Nanobody Edits Against a Response Regulator from Chitinophagaceae

How does one small protein hold a surface that is greasy in one place and charged in the next? The target here is a response regulator, a member of a family of bacterial signalling proteins typically switched by phosphorylation of an aspartate. The site offers leucine, proline and isoleucine side chains on its helices, with acids, lysines and polar strand residues close by. Greasy patches call for well-fitted greasy partners, while the charged and polar groups call for hydrogen bonds or opposite charges. The binder is a nanobody, which must meet both demands mainly with its three loops, CDR1, CDR2 and CDR3.

All structures and outcomes below are computed, not measured, so experiments could tell a different story.

Target sequence: MYKLLPLAFNIINAIKMKILIIDDEEDYCMLIKDFYSSRNCETQMAHTLKDGLPLLEIFSPEILFLDNNLPDGSGWTFVDTILNKNPGLRIHLVSAYKPETKNISSLDKVKVWEKPISLKNLAEIIQV

Starting binder sequence: EVQLVESGGGLVQAGGSLRLFCAASGFTLSDYLAAWLRQAPGKRREWVALINSSGRIYYADSVKDRFTISRDNAKNTVSLQMNSLKPEDTAIYFCARFQGLFKALWGQGTQVTVSS

The two are predicted to dock like this:
């Protein structure tokens, strides 16, 4: 009966939430990474679409923070494609300005934030 | 022809070192994210180290401070220096390059075996 409980407990305690940040503002990425590193999260960051989009496969995150204004394009144009390939991925769209979102057909499946996301909200994002 | 070829695998004692090489042909490797991944018997393939097109380097927590990825643009290669090797590092190591969303080119892999 209880032989499996210690194993399940060890697996749960060893599992880290994996978070990917695609945003060209390096100081902002480091703030989020530092915040989550103390909370049992493995966090990776990229500062362009070219570098960040491959990490969806390589790193396989559970949570994505995606900025729109990136040096090599508009990040939010990829939301529908990302969700089609990663239907369980929790996407948090971030922007310095109130964003135009009407071209995102999956908007009901994502969360939209104006920067900066508060520390309280960052903590709530990883709550089970 | 577009391909990646790994080399440098082998048998090494725990605490030892090994250097893996990945040669790219048919494309310029520095235009892409290049990564080393590994697959141990009975486990999922997992990432180890990567270098993106801008030159920024990342490591998995399990290998940080023991492994060093580097890229030689003149030779069109990426390498992985592996120090302080442990038996749990035993795996087939794959070189891969990534382009956009889920577009990857893989090498055939090279076996690394770390004996205790």
């Amino acid at each position: 009966m209880y032989k499996l409980l210690p194993l399940a407990f060890n697996i749960i305690n060893a599992i880290k939430m994996k978070i990917l940040i695609i945003d060209d503002e390096e100081d902002y990425c480091m703030l989020i990474k530092d915040f989550y590193s103390s909370r049992n999260c493995e966090t990776q960051m990229a500062h362009t679409l070219k570098d960040g989009l491959p990490l969806l496969e390589i790193f396989s995150p559970e949570i994505l923070f995606l900025d729109n204004n990136l040096p090599d394009g508009s990040g939010w144009t990829f939301v529908d494609t990302i969700l089609n390939k990663n239907p369980g991925l929790r996407i948090h769209l971030v922007s310095a300005y109130k964003p135009e979102t009407k071209n995102i057909s999956s908007l009901d499946k994502v969360k939209v934030w104006e920067k900066p996301i508060s520390l309280k909200n960052l903590a709530e994002i990883i709550q089970v | 022809e577009v391909q990646l070829v790994e080399s440098g695998g082998g048998l090494v004692q725990a605490g030892g070192s090994l250097r893996l090489f990945c040669a790219a042909s048919g494309f310029t490797l520095s235009d892409y994210l290049a990564a080393w991944l590994r697959q141990a018997p009975g486990k999922r393939r997992e990432w180890v180290a990567l270098i993106n097109s801008s030159g920024r380097i990342y490591y998995a927590d399990s290998v940080k401070d023991r492994f060093t990825i580097s890229r030689d643009n003149a030779k069109n290669t990426v390498s992985l220096q592996m120090n302080s090797l442990k038996p749990e590092d035993t795996a087939i190591y794959f070189c891969a390059r990534f382009q956009g969303l889920f577009k990857a080119l893989w090498g055939q892999g090279t076996q690394v075996t770390v004996s205790s």

Numbering simply runs along each chain as shown, not by an antibody scheme. Each trial edits the baseline, meaning the best design so far. The starting binder is the first baseline. Cover each Result and guess first.

1. Does L33P + L50I make the binder–target association less stable? In the baseline, L33 in CDR1 rests against the target's P54 and I58, and L50 in CDR2 rests against its L55. All three target residues are on a helix.
Result: Yes, the association is predicted to become less stable, and the baseline stays. The model gives no reliable placement for either new residue, so new contacts can't be read. Proline's rigidity may disturb CDR1, but the two edits are not separated.

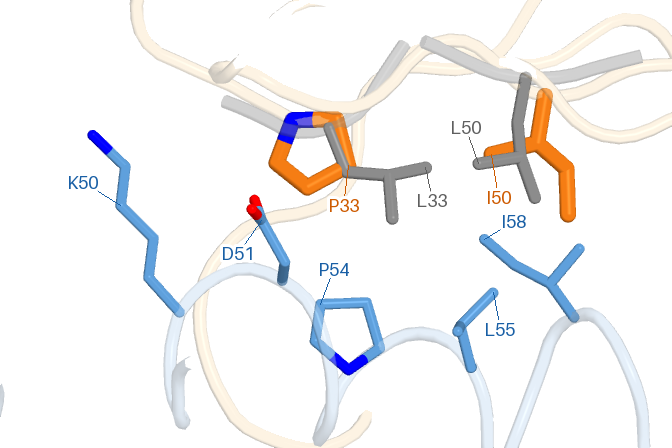
Close-up of L33P and L50I near target residues P54, L55 and I58, with the old side chains gray, the new ones orange and the target's residues blue. These views use one predicted model apiece and draw its polar contacts as dashes; the text follows the consensus of the predictions, so the two can differ.

2. With F98M, is binding to the target tightened or loosened? F98 in CDR3 lays its ring against the target helix at P54, E57 and I58.
Result: Loosened, and by a wide margin, in the prediction. The baseline is unchanged. No trustworthy position emerges for M98. Methionine is greasy too, so the likely loss is the broad, flat aromatic face.

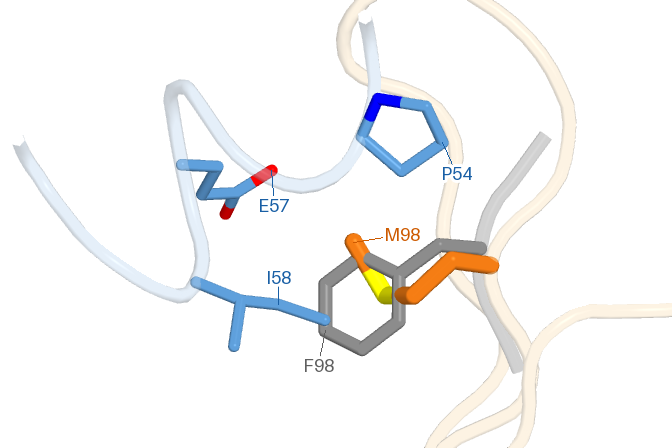
Close-up of F98M with target residues P54, E57 and I58.

3. Can I order D31I + G100R without worrying about losing binding? D31 in CDR1 hydrogen-bonds to the target's K50 through its backbone, not its side chain. G100 in CDR3 only grazes the target's L53 and P54.
Result: No, binding is predicted to drop sharply, so neither edit is kept. The model cannot settle where the new residues sit. A bulky, charged arginine probably suits the greasy L53 and P54 poorly, though D31I may share the blame.

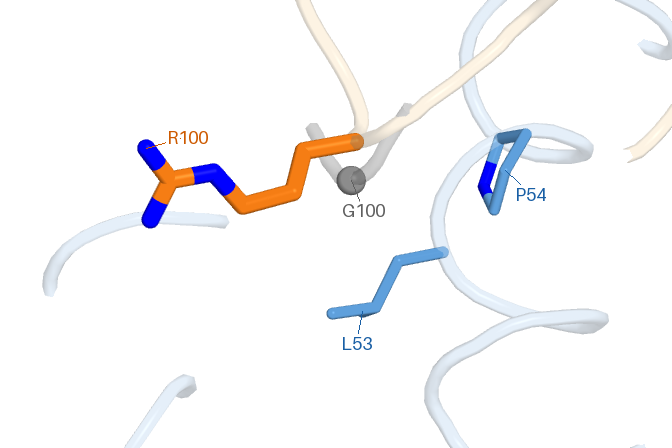
Close-up of G100R, laid onto the earlier design's pose, with target residues L53 and P54.

4. I'd welcome your opinion: does L50S + F102Y push the binder's affinity up or down? L50 in CDR2 rests against the target's L55. F102 in CDR3 lies against E57 on a target helix and K85 at a helix end.
Result: Neither direction, by the prediction, so the baseline stands. S50 merely skims L55. Y102 keeps E57 and K85 and adds a hydrogen bond to the target's N86, while the binder's D61 gains a backbone hydrogen bond to E42. Perhaps the new polar contacts offset the lost greasy one.

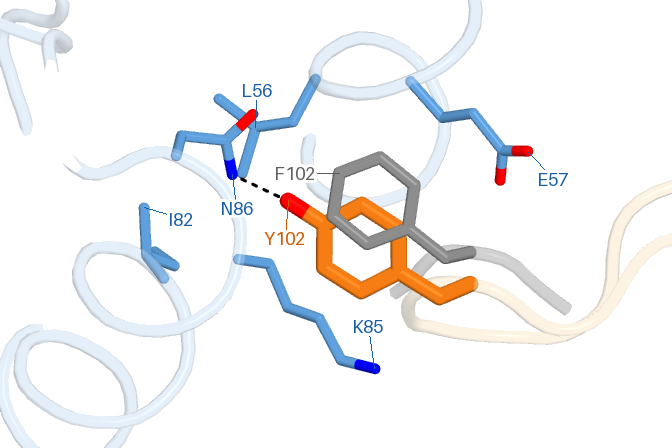
Close-up of F102Y with target residues E57, K85 and N86.

5. Rate R56K + L101D: helps, hurts, or neutral? R56 in CDR2 forms a salt bridge with the target's E26 and lies against H47. L101 in CDR3 nestles among the greasy L56, T81 and I82.
Result: Hurts, according to the model, and the baseline is retained. Neither new residue has a dependable position. K56 keeps the positive charge, whereas D101 brings a negative charge to a greasy pocket, which makes it the likelier culprit. The pair alone cannot prove that.

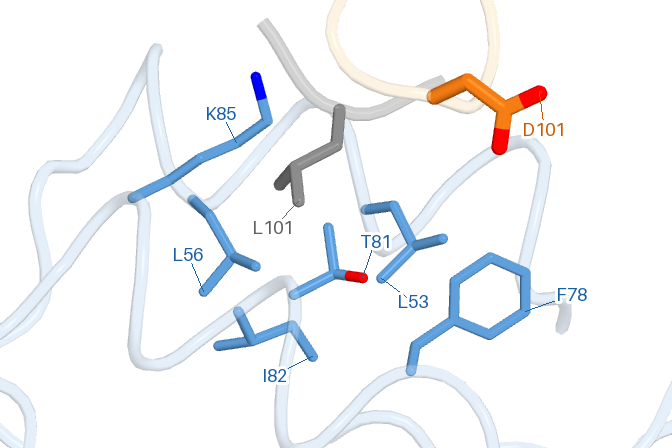
Close-up of L101D with target residues L56, T81 and I82.

6. Is it true that F98I + F102Y would leave binding to the target unaffected? Both positions are in CDR3. F98 covers the target's P54, E57 and I58, and F102 covers E57 and K85.
Result: No, binding is predicted to drop, and the baseline carries on. The new contacts are too uncertain to describe. Isoleucine is greasy but has no ring, so F98I may be the costly half. F102Y was also present in trial 4, where the pair came out level.

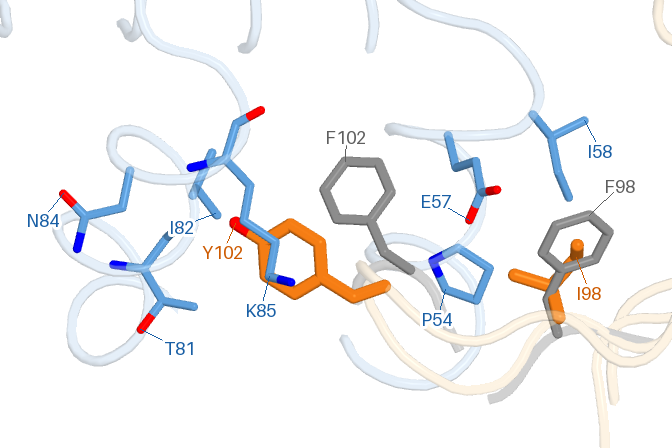
Close-up of F98I and F102Y, laid onto the earlier design's pose, with target residues P54, E57, I58 and K85.

7. Does L33F make the association less stable? This edit stands alone in CDR1, where L33 touches the target's P54 and I58.
Result: Yes, less stable in the prediction, and L33 remains. F33 gets no clear placement. Phenylalanine is just as greasy as leucine but larger, so the space here may be too tight for a ring.

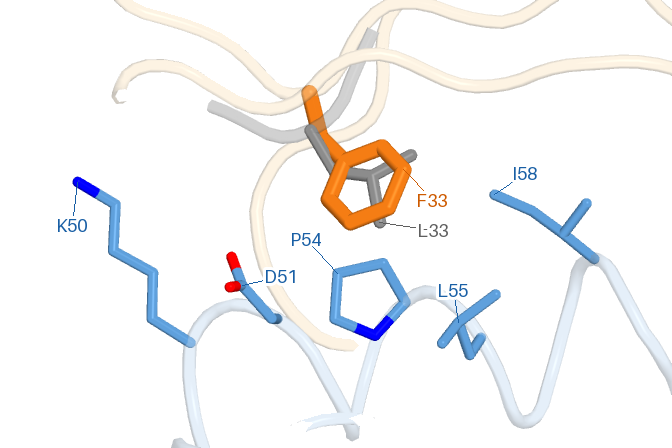
Close-up of L33F with target residues P54, L55 and I58.

8. With F102P + A104G, is binding tightened or loosened? F102 in CDR3 lies against the target's E57 and K85, and A104, a little further along, just brushes E57.
Result: Loosened, and heavily, by the model's estimate. The baseline does not move. Neither residue can be placed with confidence. Proline removes the aromatic ring and stiffens the loop, a plausible cause, but A104G was changed at the same time.

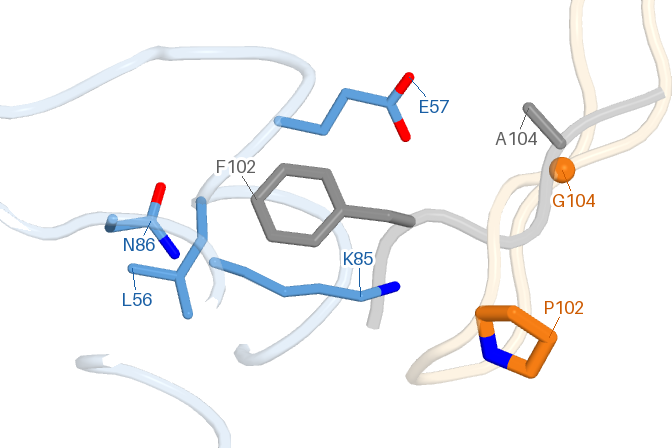
Close-up of F102P and A104G with target residues E57, K85 and N86.

9. Can I order S53T without worrying about losing binding? S53 in CDR2 makes a hydrogen bond to D51, an acid on a target helix.
Result: Yes, binding is predicted to improve by a large margin, and S53T joins the baseline. T53 keeps a side-chain hydrogen bond to D51, adds one from its backbone, and lies against K50 and D51. Elsewhere, L50 loses L55, N52 loses its hydrogen bond to D51, and Y58 loses its packing against Q44. Threonine keeps serine's hydroxyl and adds a methyl group, which probably helps it fill the space.

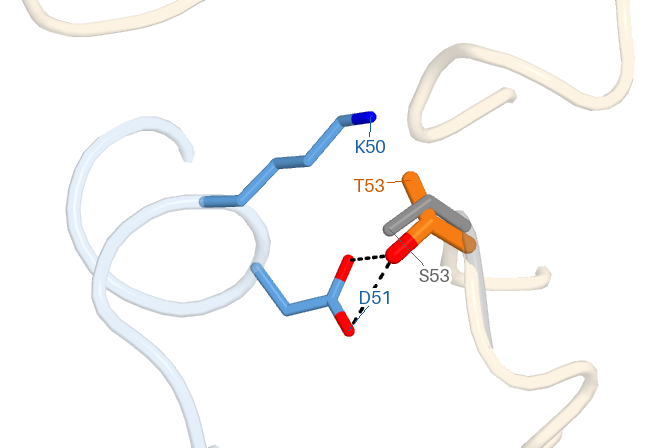
Close-up of S53T with target residues K50 and D51.

10. Does T53L + L101M push the predicted affinity up or down? In the new baseline, T53 in CDR2 bonds to D51 and lies against K50 and D51. L101 in CDR3 sits against the target's L53, T81 and I82.
Result: Down, and far down, in the prediction. T53 and L101 both stay. The model offers no firm position for either replacement. Leucine has no hydroxyl to bond with D51, a likely part of the loss, but the share due to L101M is unknown.

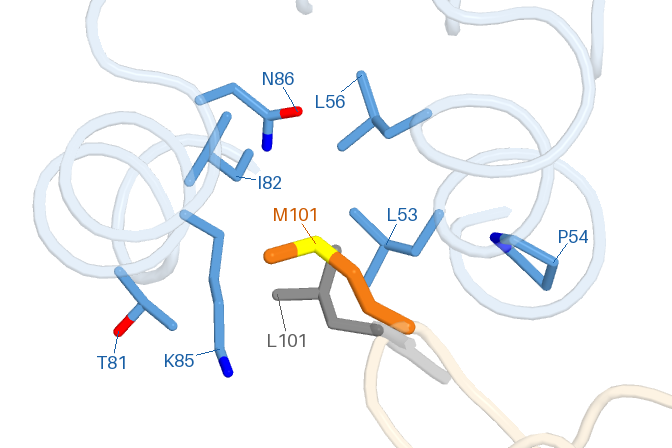
Close-up of L101M with target residues L53, T81 and I82.

11. Rate R56E: helps, hurts, or neutral? R56 in CDR2 has a salt bridge with the target's E26, and this edit reverses its charge.
Result: Neutral, as far as the model can tell, so the baseline is kept. E56 has no lasting contact with the target. Losing a salt bridge and placing an acid near E26 would be expected to cost something, and the contacts don't show why it doesn't.

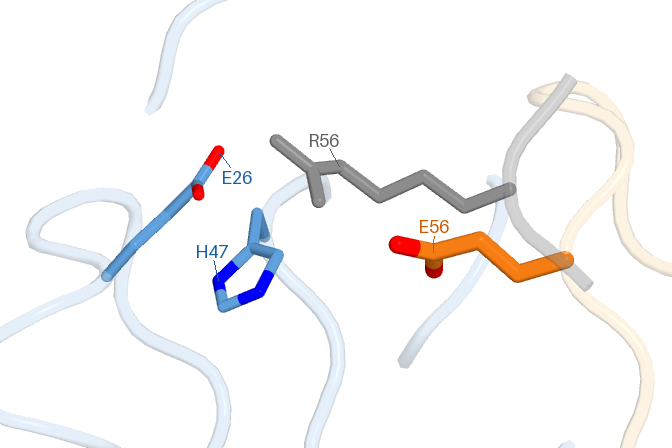
Close-up of R56E with target residues E26 and H47.

12. Is it true that Y58S + F102W would leave binding unaffected? Y58 in CDR2 only brushes Q44 and M45 on a target strand. F102 in CDR3 lies against E57 and K85.
Result: No, binding is predicted to rise, and both edits enter the baseline. S58 now hydrogen-bonds to Q44, and W102 covers the same E57 and K85. A small polar residue seems a reasonable match for glutamine, but the gain belongs to the pair and cannot be divided.

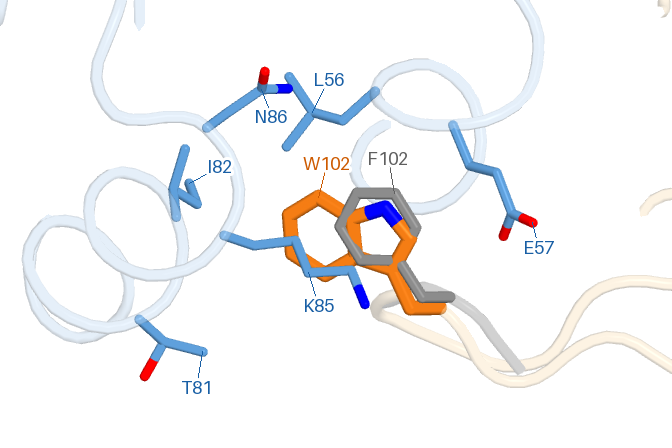
Close-up of F102W with target residues E57, K85 and N86.

13. Does L33W make the association less stable? In the current baseline, L33 in CDR1 leans against the target's D51.
Result: Yes, much less stable by the prediction, so leucine holds its place. W33 has no well-defined position. Tryptophan is larger still than the phenylalanine of trial 7, and crowding is again the simplest inference.

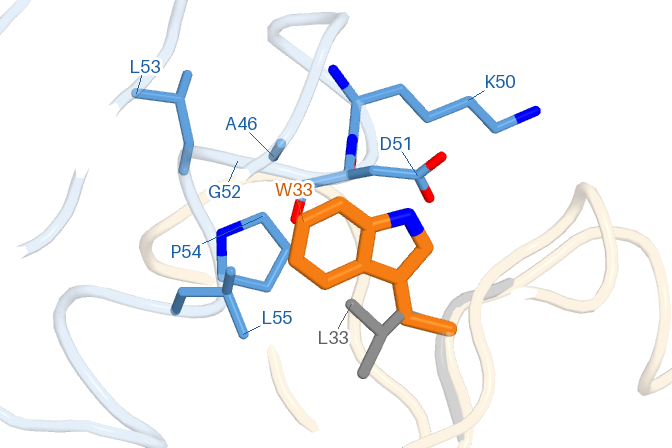
Close-up of L33W, laid onto the earlier design's pose, with target residues D51, P54 and L55.

14. With S54T + S58P, is binding tightened or loosened? Both residues are in CDR2. S54 touches the target's D51 only lightly, and S58 hydrogen-bonds to Q44.
Result: Loosened, by the model's reckoning, and both serines remain. T54 still meets D51 only lightly, while P58 just skims Q44. L33 gains contact with P54, and L50 with I58, without rescuing the design. Proline has no hydroxyl to replace the lost bond, which may explain the drop, though S54T is not cleared.

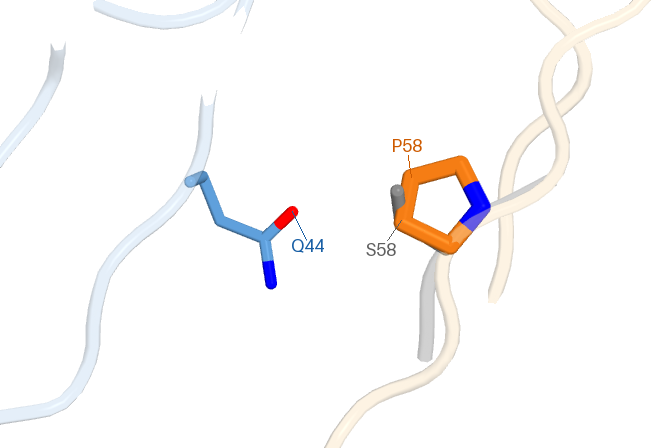
Close-up of S58P with target residue Q44.

15. Can I order N52Q without worrying about losing binding? N52 in CDR2 rests against the target's D51.
Result: Yes, binding is predicted to improve, and N52Q is carried forward. The Q52 side chain hydrogen-bonds to the backbone of M45 and lies against A46 and D51. L50 regains L55, and S54 gains a backbone hydrogen bond to D51. Glutamine has the same amide as asparagine on a longer arm, which probably lets it reach the strand.

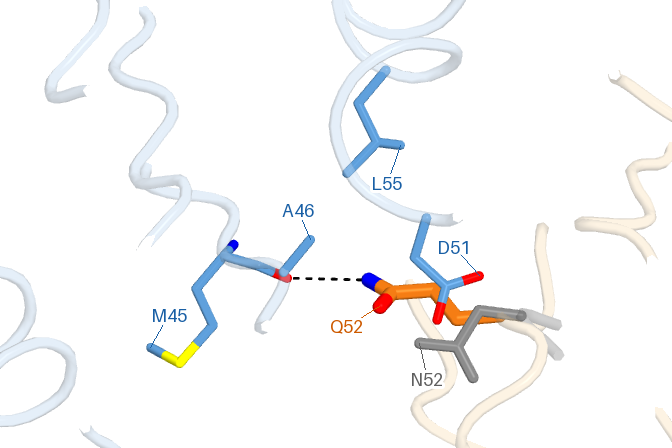
Close-up of N52Q with target residues M45, A46 and D51.

16. Does R56S push the predicted affinity up or down? R56 in CDR2 now has a salt bridge with the target's E26, a hydrogen bond to H47 and contact with M45.
Result: Neither, it appears from the prediction, so R56 stays by default. S56 holds on to nothing steady, and Q52 loses its contact with A46. As in trial 11, the lost contacts fail to explain a level result. They may simply contribute little.

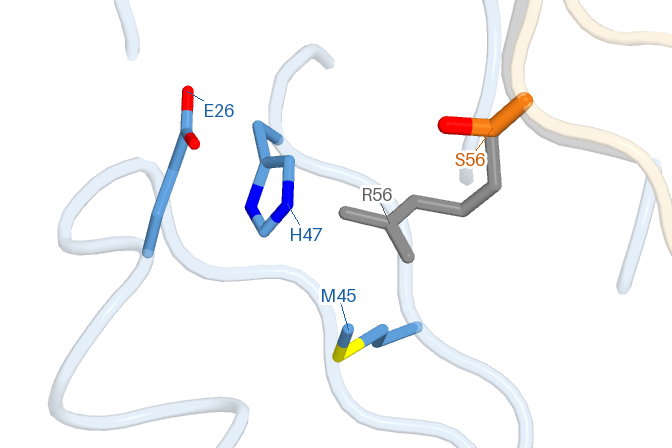
Close-up of R56S with target residues E26, M45 and H47.

17. Rate S58H + F98K: helps, hurts, or neutral? S58 in CDR2 hydrogen-bonds to the target's Q44, and F98 in CDR3 covers P54 and I58.
Result: Hurts, and severely, in the model's view. The baseline keeps S58 and F98. Neither new residue settles into a believable position. A charged lysine is a poor match for greasy P54 and I58, so F98K is a fair suspect, but S58H was not tested apart from it.

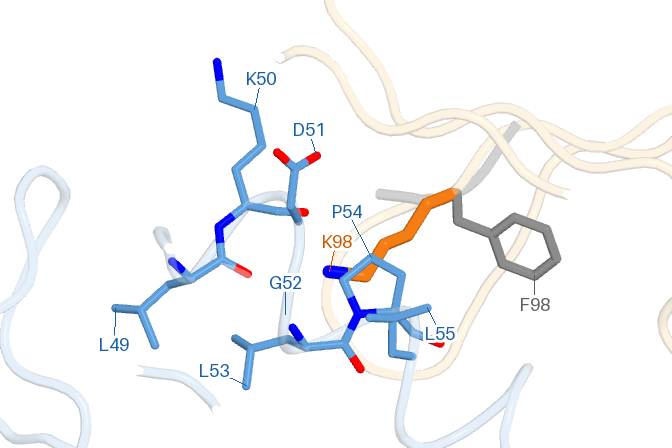
Close-up of F98K, laid onto the earlier design's pose, with target residues L53, P54 and L55.

The best design overall is the baseline set in trial 15. It carries N52Q, S53T, Y58S and F102W, and its predicted binding is far better than that of the starting binder.

Final binder sequence: EVQLVESGGGLVQAGGSLRLFCAASGFTLSDYLAAWLRQAPGKRREWVALIQTSGRISYADSVKDRFTISRDNAKNTVSLQMNSLKPEDTAIYFCARFQGLWKALWGQGTQVTVSS

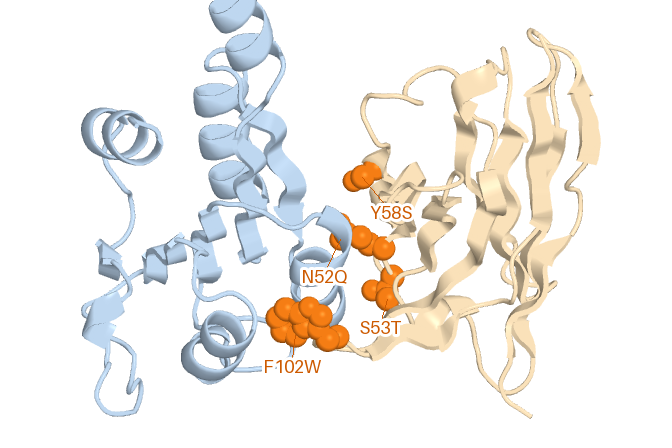
The whole final complex, with the target pale blue, the binder pale orange, and the side chains that differ from the start shown as orange spheres.

What does this target want from a binder? The predictions favor a greasy core flanked by precise polar contacts.

For the target's helix around P54 and I58, they favor an aromatic ring at 98. Methionine alone fared far worse, and isoleucine and lysine both appeared in losing pairs. At 33 they favor leucine: phenylalanine and tryptophan each lost alone, and proline lost in a pair. Leucine also looks best at 101, beside L53, T81 and I82, although aspartate and methionine were tried only alongside other edits.

For D51, they favor threonine at 53, which combines a hydroxyl with a little bulk. For the strand, they favor glutamine at 52, long enough to reach M45, and probably a small polar residue such as serine at 58, facing Q44. Near E57 and K85, position 102 seems to accept tyrosine or tryptophan, while proline there came with a large loss in a pair.

Position 56 looks forgiving, since glutamate and serine each left the prediction level. Position 50 is unclear, because its edits always came with others.

What to avoid, on these predictions: larger rings at 33, loss of the ring at 98 and, more tentatively, charge against the greasy patch or proline in the contact loops.